# Mutating a minibinder against a YdhG-like protein

The target was a YdhG-like domain-containing protein from Bacillota.

Target sequence: MTPIEAYIANTPQAYQSQLIALQQTIATVLPEAQEQLKYQMPTFYWHENVIHFALFKHHFGLYPTPSAIETFHDQLITYKTSKGAIQFPLDQPLPLELITAITEFRRHEIIAKYDL

Starting binder: GNLSGNGLTILELMEKYEDEIDEIFSILDQIIKLLGLTEKEVSIKYEYYASSVDELKKILERVKKENQ

All structures and binding effects here were predicted by a model, so experiments might show something different.

## Variant 1

The binder's glutamate 18 was changed to glutamine and serine 43 to threonine. Glu18, in a loop, had touched target Ala85 and hydrogen-bonded to Ser82 and Gln87; Ser43, in helix 3, had hydrogen-bonded to target Gln40.

Predicted affinity was essentially unchanged, and the starting binder remained the current lead. Gln18 rested against target Tyr63 and Ala85, while Thr43 made no lasting contact. The lost bonds may have mattered little, or the new packing offset them.

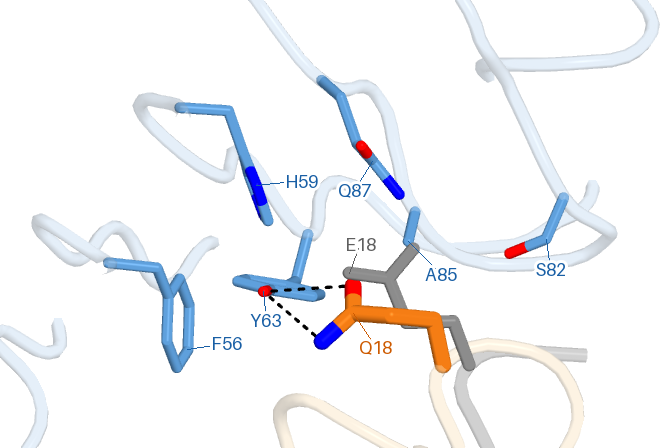
Glutamate 18 to glutamine, with the old side chain gray, the new one orange and target residues, including Tyr63, Ala85 and Gln87, blue. Dashes in these pictures mark polar contacts in a single prediction; the text counts only contacts that most of the models share.

## Variant 2

In binder helix 2, aspartate 22 went to leucine and leucine 28 to arginine. They had touched target Pro66 and Tyr39, respectively.

Predicted affinity decreased, and the binder could not be placed reliably. Charged arginine may have suited the tyrosine ring less well than leucine, though either mutation could have been responsible.

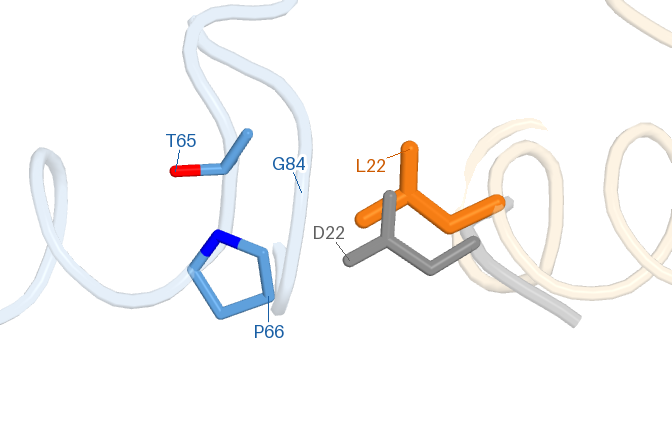
Aspartate 22 to leucine, beside target Thr65, Pro66 and Gly84.

## Variant 3

This variant combined glutamate 18 to histidine with aspartate 29 to leucine. Binder Glu18 had contacted target Ser82, Ala85 and Gln87, while Asp29, in helix 2, had both leaned on target Tyr39 and hydrogen-bonded to it.

Predicted affinity decreased sharply, and no dependable complex emerged. Leucine's side chain cannot hydrogen-bond, a plausible cost, but the histidine ring may also have fitted poorly.

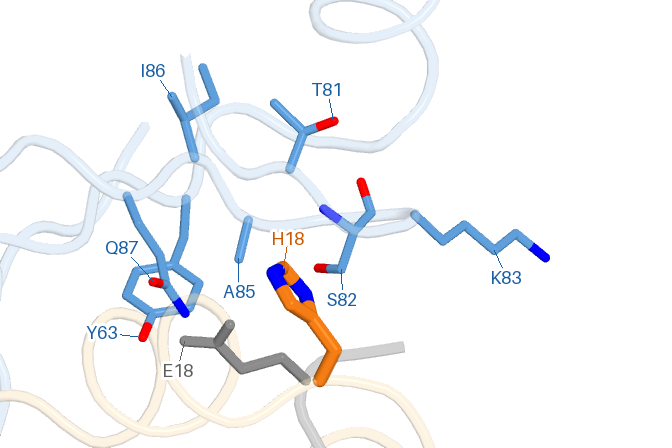
Glutamate 18 to histidine, overlaid on the current lead's pose near target Ser82, Ala85 and Gln87.

## Variant 4

Isoleucine 21 to serine accompanied aspartate 29 to leucine, both in binder helix 2. Ile21 had lain against target Tyr63 and Gly84, and Asp29 against target Tyr39.

A large decrease in predicted affinity followed, with the binder's position uncertain. Serine offered less nonpolar surface, and a second loss involving Leu29 suggested, without proving, that the aspartate mattered.

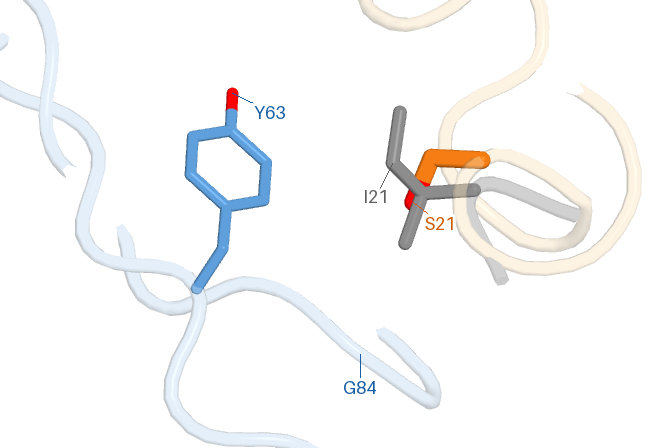
Isoleucine 21 to serine, superimposed on the current lead's pose beside target Tyr63 and Gly84.

## Variant 5

The mutations were leucine 28 to glutamine and, in helix 3, glutamate 39 to leucine. Binder Leu28 had touched target Tyr39; binder Glu39 had met target Lys38 and hydrogen-bonded to the backbone of target Tyr39.

Predicted affinity decreased greatly, leaving no trustworthy pose. Swapping polar and nonpolar character at both positions probably disturbed the hold on that tyrosine.

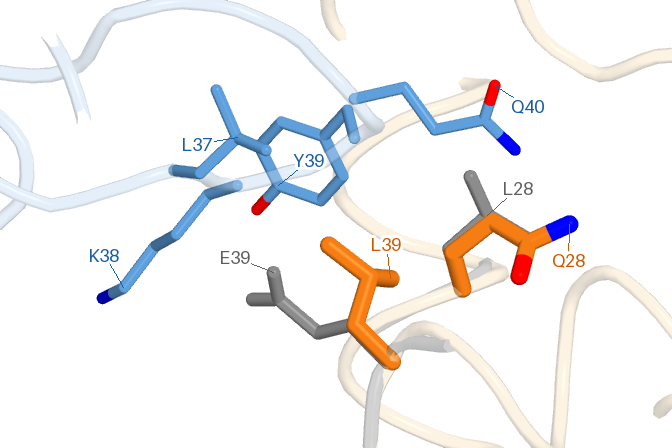
Leucine 28 to glutamine and glutamate 39 to leucine, laid onto the current lead's pose near target Lys38 and Tyr39.

## Variant 6

In the binder's loop, glutamate 18 was changed to aspartate and aspartate 19 to glycine. Glu18 had engaged target Ser82, Ala85 and Gln87, whereas Asp19 had only grazed target Ser82 and Lys83.

Predicted affinity increased, and this variant became the current lead. Both positions kept the same partners, so their contacts did not explain the gain. A shorter acid or a more flexible glycine may have eased the loop's fit.

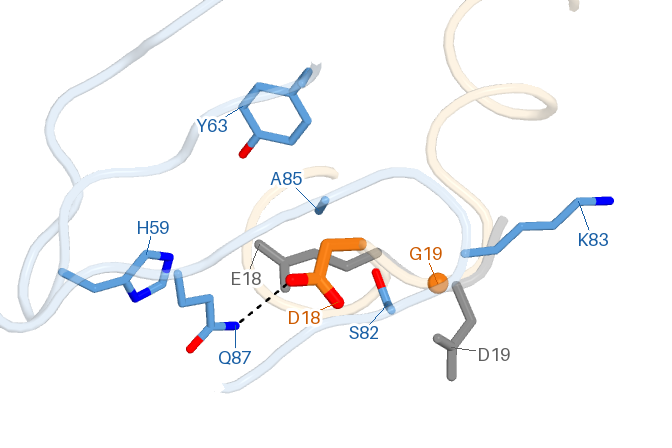
Glutamate 18 to aspartate and aspartate 19 to glycine, with target Ser82, Lys83, Ala85 and Gln87.

## Variant 7

Binder helix 1 received leucine 11 to serine and glutamate 15 to tyrosine. Leu11 had rested on target Gln40, and Glu15 on target Phe56 and His59.

The pair decreased predicted affinity. Ser11 only brushed target Phe56, while Tyr15 kept the glutamate's partners and added a hydrogen bond to target Gln87. The binder shifted, and its Asp18 traded bonds with target Ser82 and Gln87 for one with Gly84. That rearrangement or the lost leucine packing may have outweighed the additions.

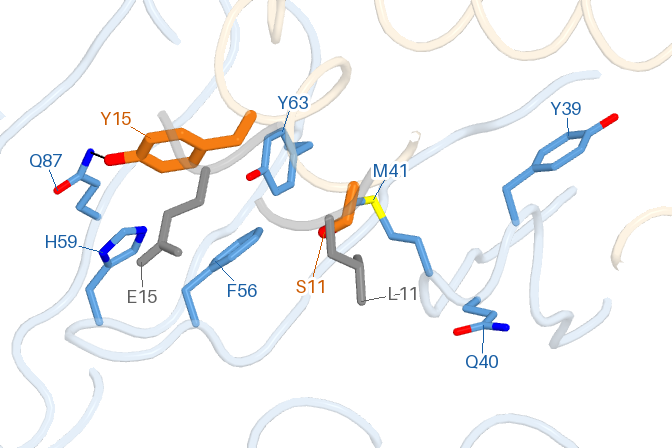
Leucine 11 to serine and glutamate 15 to tyrosine, among target Gln40, Phe56, His59 and Gln87.

## Variant 8

Glutamate 15 to tyrosine was next paired with glutamate 39 to valine. Binder Glu15 had touched target Phe56 and His59, and binder Glu39 had held target Lys38 and the Tyr39 backbone.

Predicted affinity decreased steeply, and the binding geometry was unresolved. Valine lacks glutamate's reach and hydrogen-bonding group, which may have compounded any cost of the tyrosine.

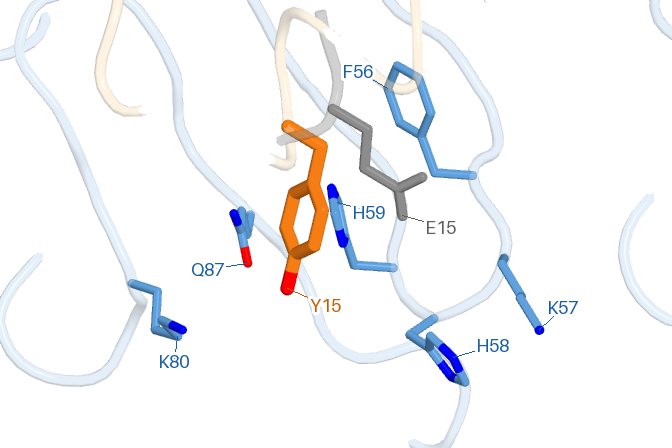
Glutamate 15 to tyrosine, overlaid on the current lead's pose near target Phe56, His59 and Gln87.

## Variant 9

Here glutamate 15 to tyrosine came with glycine 19 to glutamate. Binder Glu15 had sat against target Phe56 and His59, with Gly19 just reaching target Ser82 and Lys83.

The decrease in predicted affinity was large, and no reliable arrangement was found. Suspicion fell on the recurring tyrosine, although removing glycine could also have strained the loop.

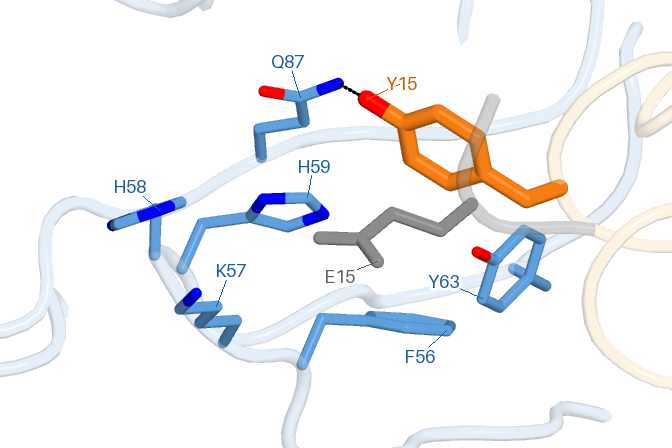
Glutamate 15 to tyrosine, with target Phe56, Lys57, His59 and Gln87.

## Variant 10

The only mutation was aspartate 18 to histidine. Binder Asp18 had touched target Ala85 and hydrogen-bonded to Gln87 and, through its own backbone, to Ser82.

Predicted affinity decreased markedly. His18 still bonded to target Gln87 and lay against Tyr63 and Ala85, but the binder moved, losing contacts with target Gln40, His59 and Gly84. The ring apparently fitted only at the expense of packing elsewhere.

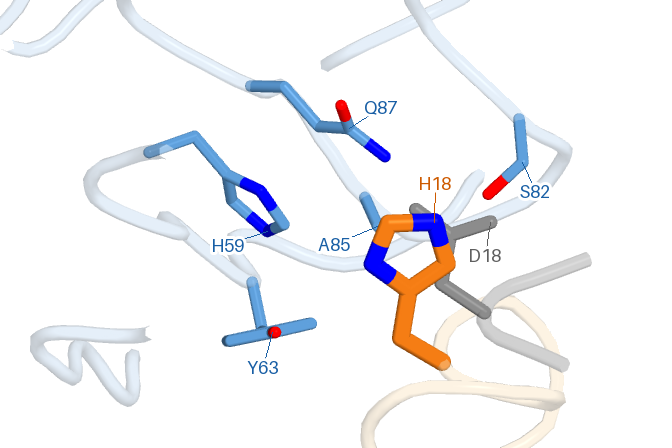
Aspartate 18 to histidine, beside target Tyr63, Ser82, Ala85 and Gln87.

## Variant 11

In binder helix 1, methionine 14 went to tryptophan. Met14 had nestled against target Tyr39 and Met41.

This greatly decreased predicted affinity. Trp14 lay instead on target Tyr63 and Gly84, and the displaced binder lost its Leu11 contact with target Gln40 and its Glu15 contacts with target Phe56 and His59. The rigid indole was probably too large for the space that flexible methionine had filled.

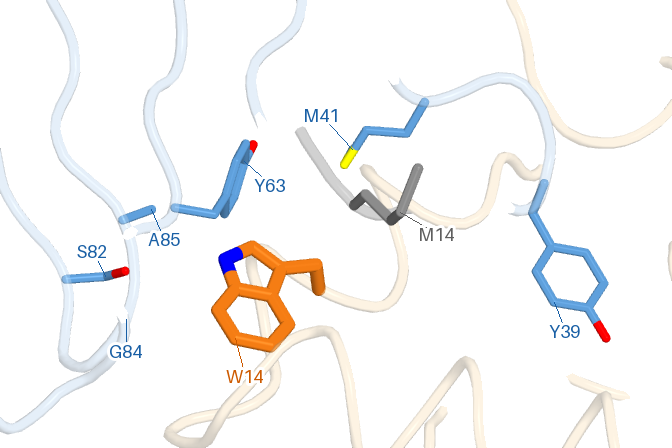
Methionine 14 to tryptophan, with target Tyr39, Met41, Tyr63 and Gly84.

## Variant 12

Aspartate 18 to histidine was combined with phenylalanine 25 to methionine. Binder Asp18 had contacted target Ser82, Ala85 and Gln87; Phe25, in helix 2, had pressed against target Tyr39, Met41 and His52.

Predicted affinity decreased strongly. His18 hydrogen-bonded to target Tyr63 and Gln87, and Met25 touched target Tyr39, His52 and Tyr63, but contacts with His59, Pro66 and Gly84 disappeared. Histidine alone had already been very costly, so methionine's effect remained unclear.

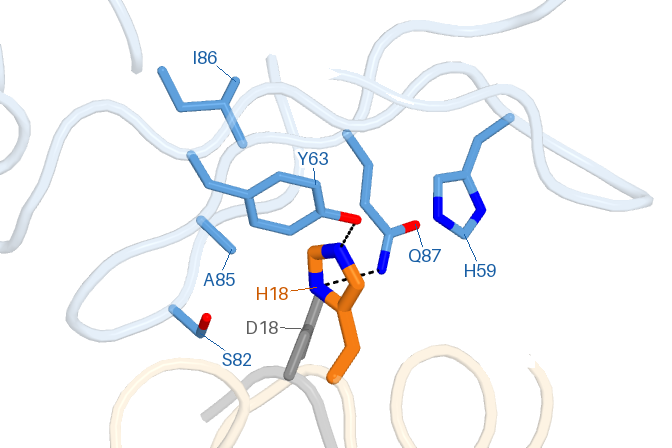
Aspartate 18 to histidine, near target His59, Tyr63 and Gln87.

## Variant 13

Isoleucine 10, in binder helix 1, was mutated to arginine. It had made only glancing contact with target Gln40.

The result was a large decrease in predicted affinity. Arg10 settled against Gln40, but the pose changed, and binder Leu11, Glu15 and Asp18 lost contacts with target Gln40, His59 and Ser82, respectively. The long, charged side chain may have pulled the binder out of alignment.

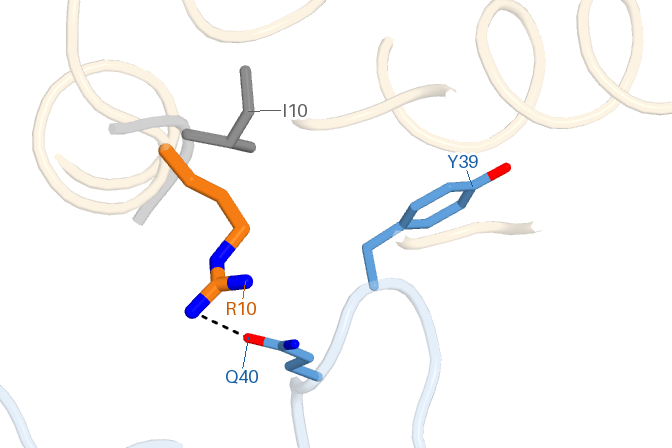
Isoleucine 10 to arginine, beside target Tyr39 and Gln40.

## Variant 14

This variant carried aspartate 18 to arginine and phenylalanine 25 to tryptophan. Binder Asp18 had met target Ser82, Ala85 and Gln87, and binder Phe25 had met target Tyr39, Met41 and His52.

Predicted affinity decreased sharply, with no credible placement of the binder. Both side chains grew and one reversed its charge, so crowding or electrostatics could have been responsible.

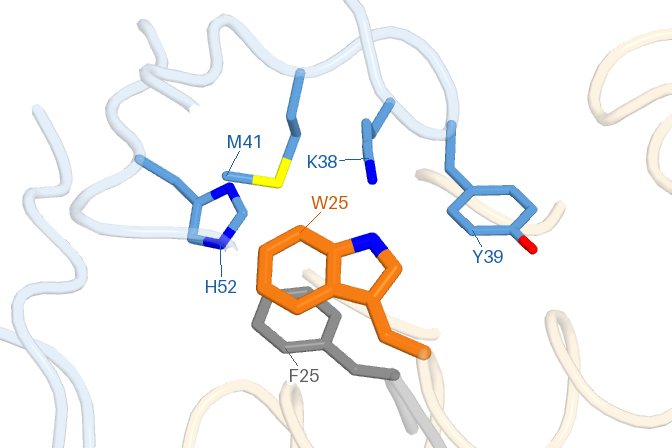
Phenylalanine 25 to tryptophan, among target Lys38, Tyr39, Met41 and His52.

## Variant 15

In binder helix 2, isoleucine 32 was changed to valine. Ile32 had made no consistent contact with the target.

Predicted affinity increased, making this the current lead. Val32 touched target Tyr39, and binder Asp18, Ile21 and Phe25 gained packing against target Tyr63, Met41 and Lys38, respectively. Contacts with target Pro66 and Gly84 and the backbone bond to Ser82 were lost. Trimming one carbon may have let the helix settle closer to the tyrosine.

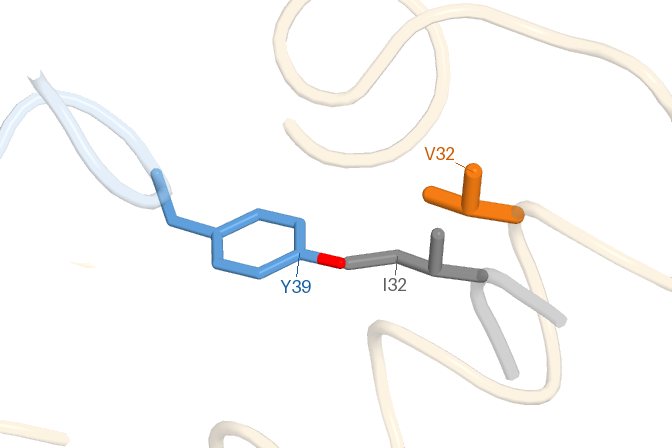
Isoleucine 32 to valine, next to target Tyr39.

## Variant 16

Phenylalanine 25 to valine was paired with serine 43 to methionine. Binder Phe25 had lain against target Lys38, Tyr39 and His52, while binder Ser43 had scarcely reached target Tyr39 and Gln40.

Predicted affinity increased greatly, and both mutations entered the current lead. Val25 touched only target Tyr39, and Met43 packed against Tyr39 and Gln40. Binder Glu15 and Gly19 gained hydrogen bonds to the backbones of target Lys57 and Gly84, while Asp18 lost one to target Ser82. Methionine may have filled a gap as valine made room, but neither was tested alone.

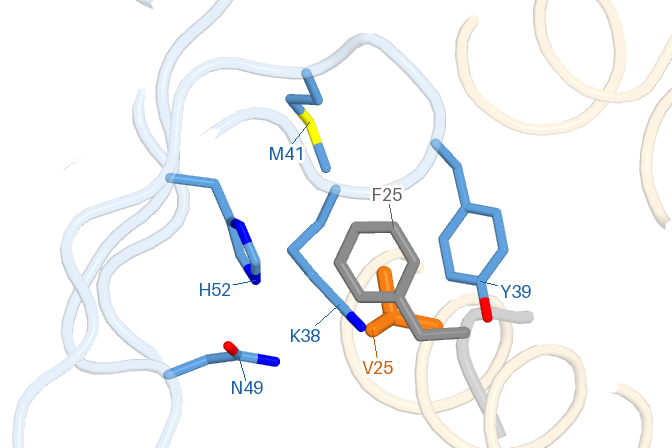
Phenylalanine 25 to valine, with target Lys38, Tyr39, Met41 and His52.

## Variant 17

The mutations were methionine 14 to serine and glutamate 39 to alanine. Binder Met14 had touched target Tyr39 and Met41; binder Glu39 had formed a salt bridge with target Lys38 and a hydrogen bond to the Tyr39 backbone.

Together they decreased predicted affinity steeply, and the pose became uncertain. The short replacements probably could not supply the same packing, and alanine offered no charge.

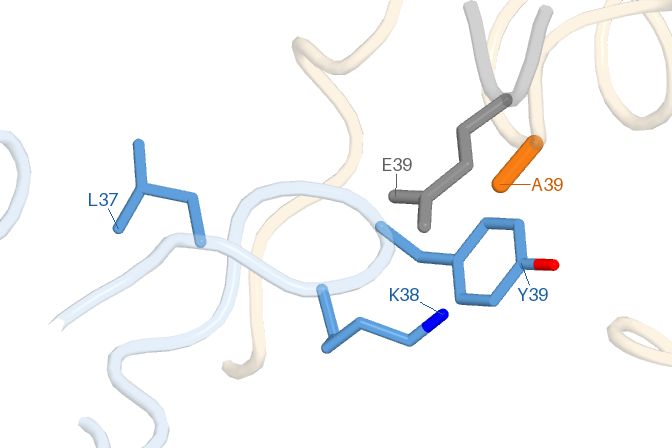
Glutamate 39 to alanine, superimposed on the current lead's pose beside target Leu37, Lys38 and Tyr39.

## Variant 18

Glutamate 15 went to methionine and aspartate 18 to proline. Binder Glu15 had touched target Phe56 and bonded to the Lys57 backbone; binder Asp18 had touched target Tyr63 and Ala85 and bonded to Gln87.

Predicted affinity decreased by a wide margin. Met15 retained only the Phe56 contact, and Pro18 hardly reached the target. Binder Glu20 gained a salt bridge to target Lys83, but binder Glu39 lost its bridge to target Lys38. Removing both acids' hydrogen bonds likely loosened the interface.

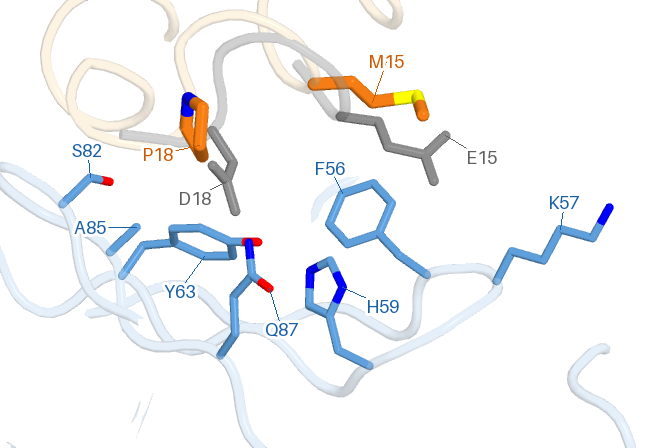
Glutamate 15 to methionine and aspartate 18 to proline, near target Phe56, Lys57, Tyr63 and Gln87.

## Variant 19

Glutamate 15 to asparagine accompanied aspartate 29 to tyrosine. Binder Glu15 had contacted target Phe56 and Lys57, while binder Asp29 had formed a salt bridge with target Lys38 and hydrogen-bonded to Tyr39.

Predicted affinity decreased greatly, and the complex could not be modelled reliably. Asparagine may have been too short, and bulky, neutral tyrosine could not replace the charge pair.

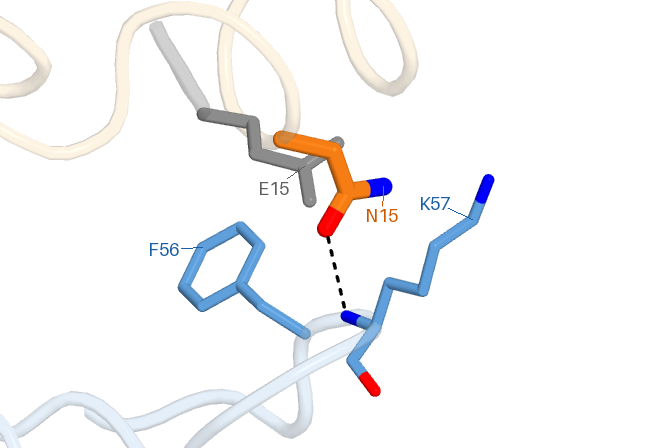
Glutamate 15 to asparagine, beside target Phe56 and Lys57.

## What the target wants from a binder

Variant 16 was the best overall, with predicted affinity far above the start. It carried glutamate 18 to aspartate, aspartate 19 to glycine, phenylalanine 25 to valine, isoleucine 32 to valine and serine 43 to methionine.

Final binder: GNLSGNGLTILELMEKYDGEIDEIVSILDQIVKLLGLTEKEVMIKYEYYASSVDELKKILERVKKENQ

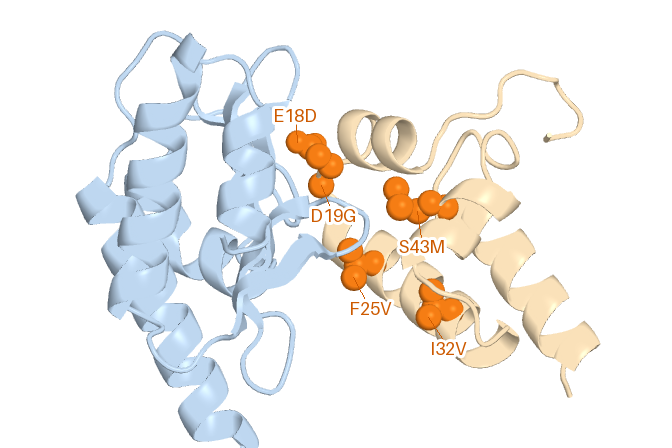
The whole final complex, with the target pale blue, the binder pale orange and side chains that differ from the start as orange spheres.

The predictions favored surrounding target Tyr39 with modestly sized or flexible nonpolar side chains from all three helices: binder Met14, Val25, Leu28, Val32 and Met43. Binder Ile21 extended this packing to target Met41 and Tyr63.

Around that patch, they favored acids. Binder Asp29 and Glu39 paired with target Lys38 and hydrogen-bonded to Tyr39, while binder Glu15 and Asp18 bonded to target Lys57 and Gln87, respectively. Glycine at binder position 19 added a backbone bond to target Gly84.

The clearest things to avoid, each tested alone, were arginine at binder position 10, tryptophan at 14 and histidine at 18; all made new contacts but displaced the binder. With less certainty, because the mutations came in pairs, the predictions also disfavored removing the acids at 15, 29 and 39 or putting polar side chains at 14, 21 and 28.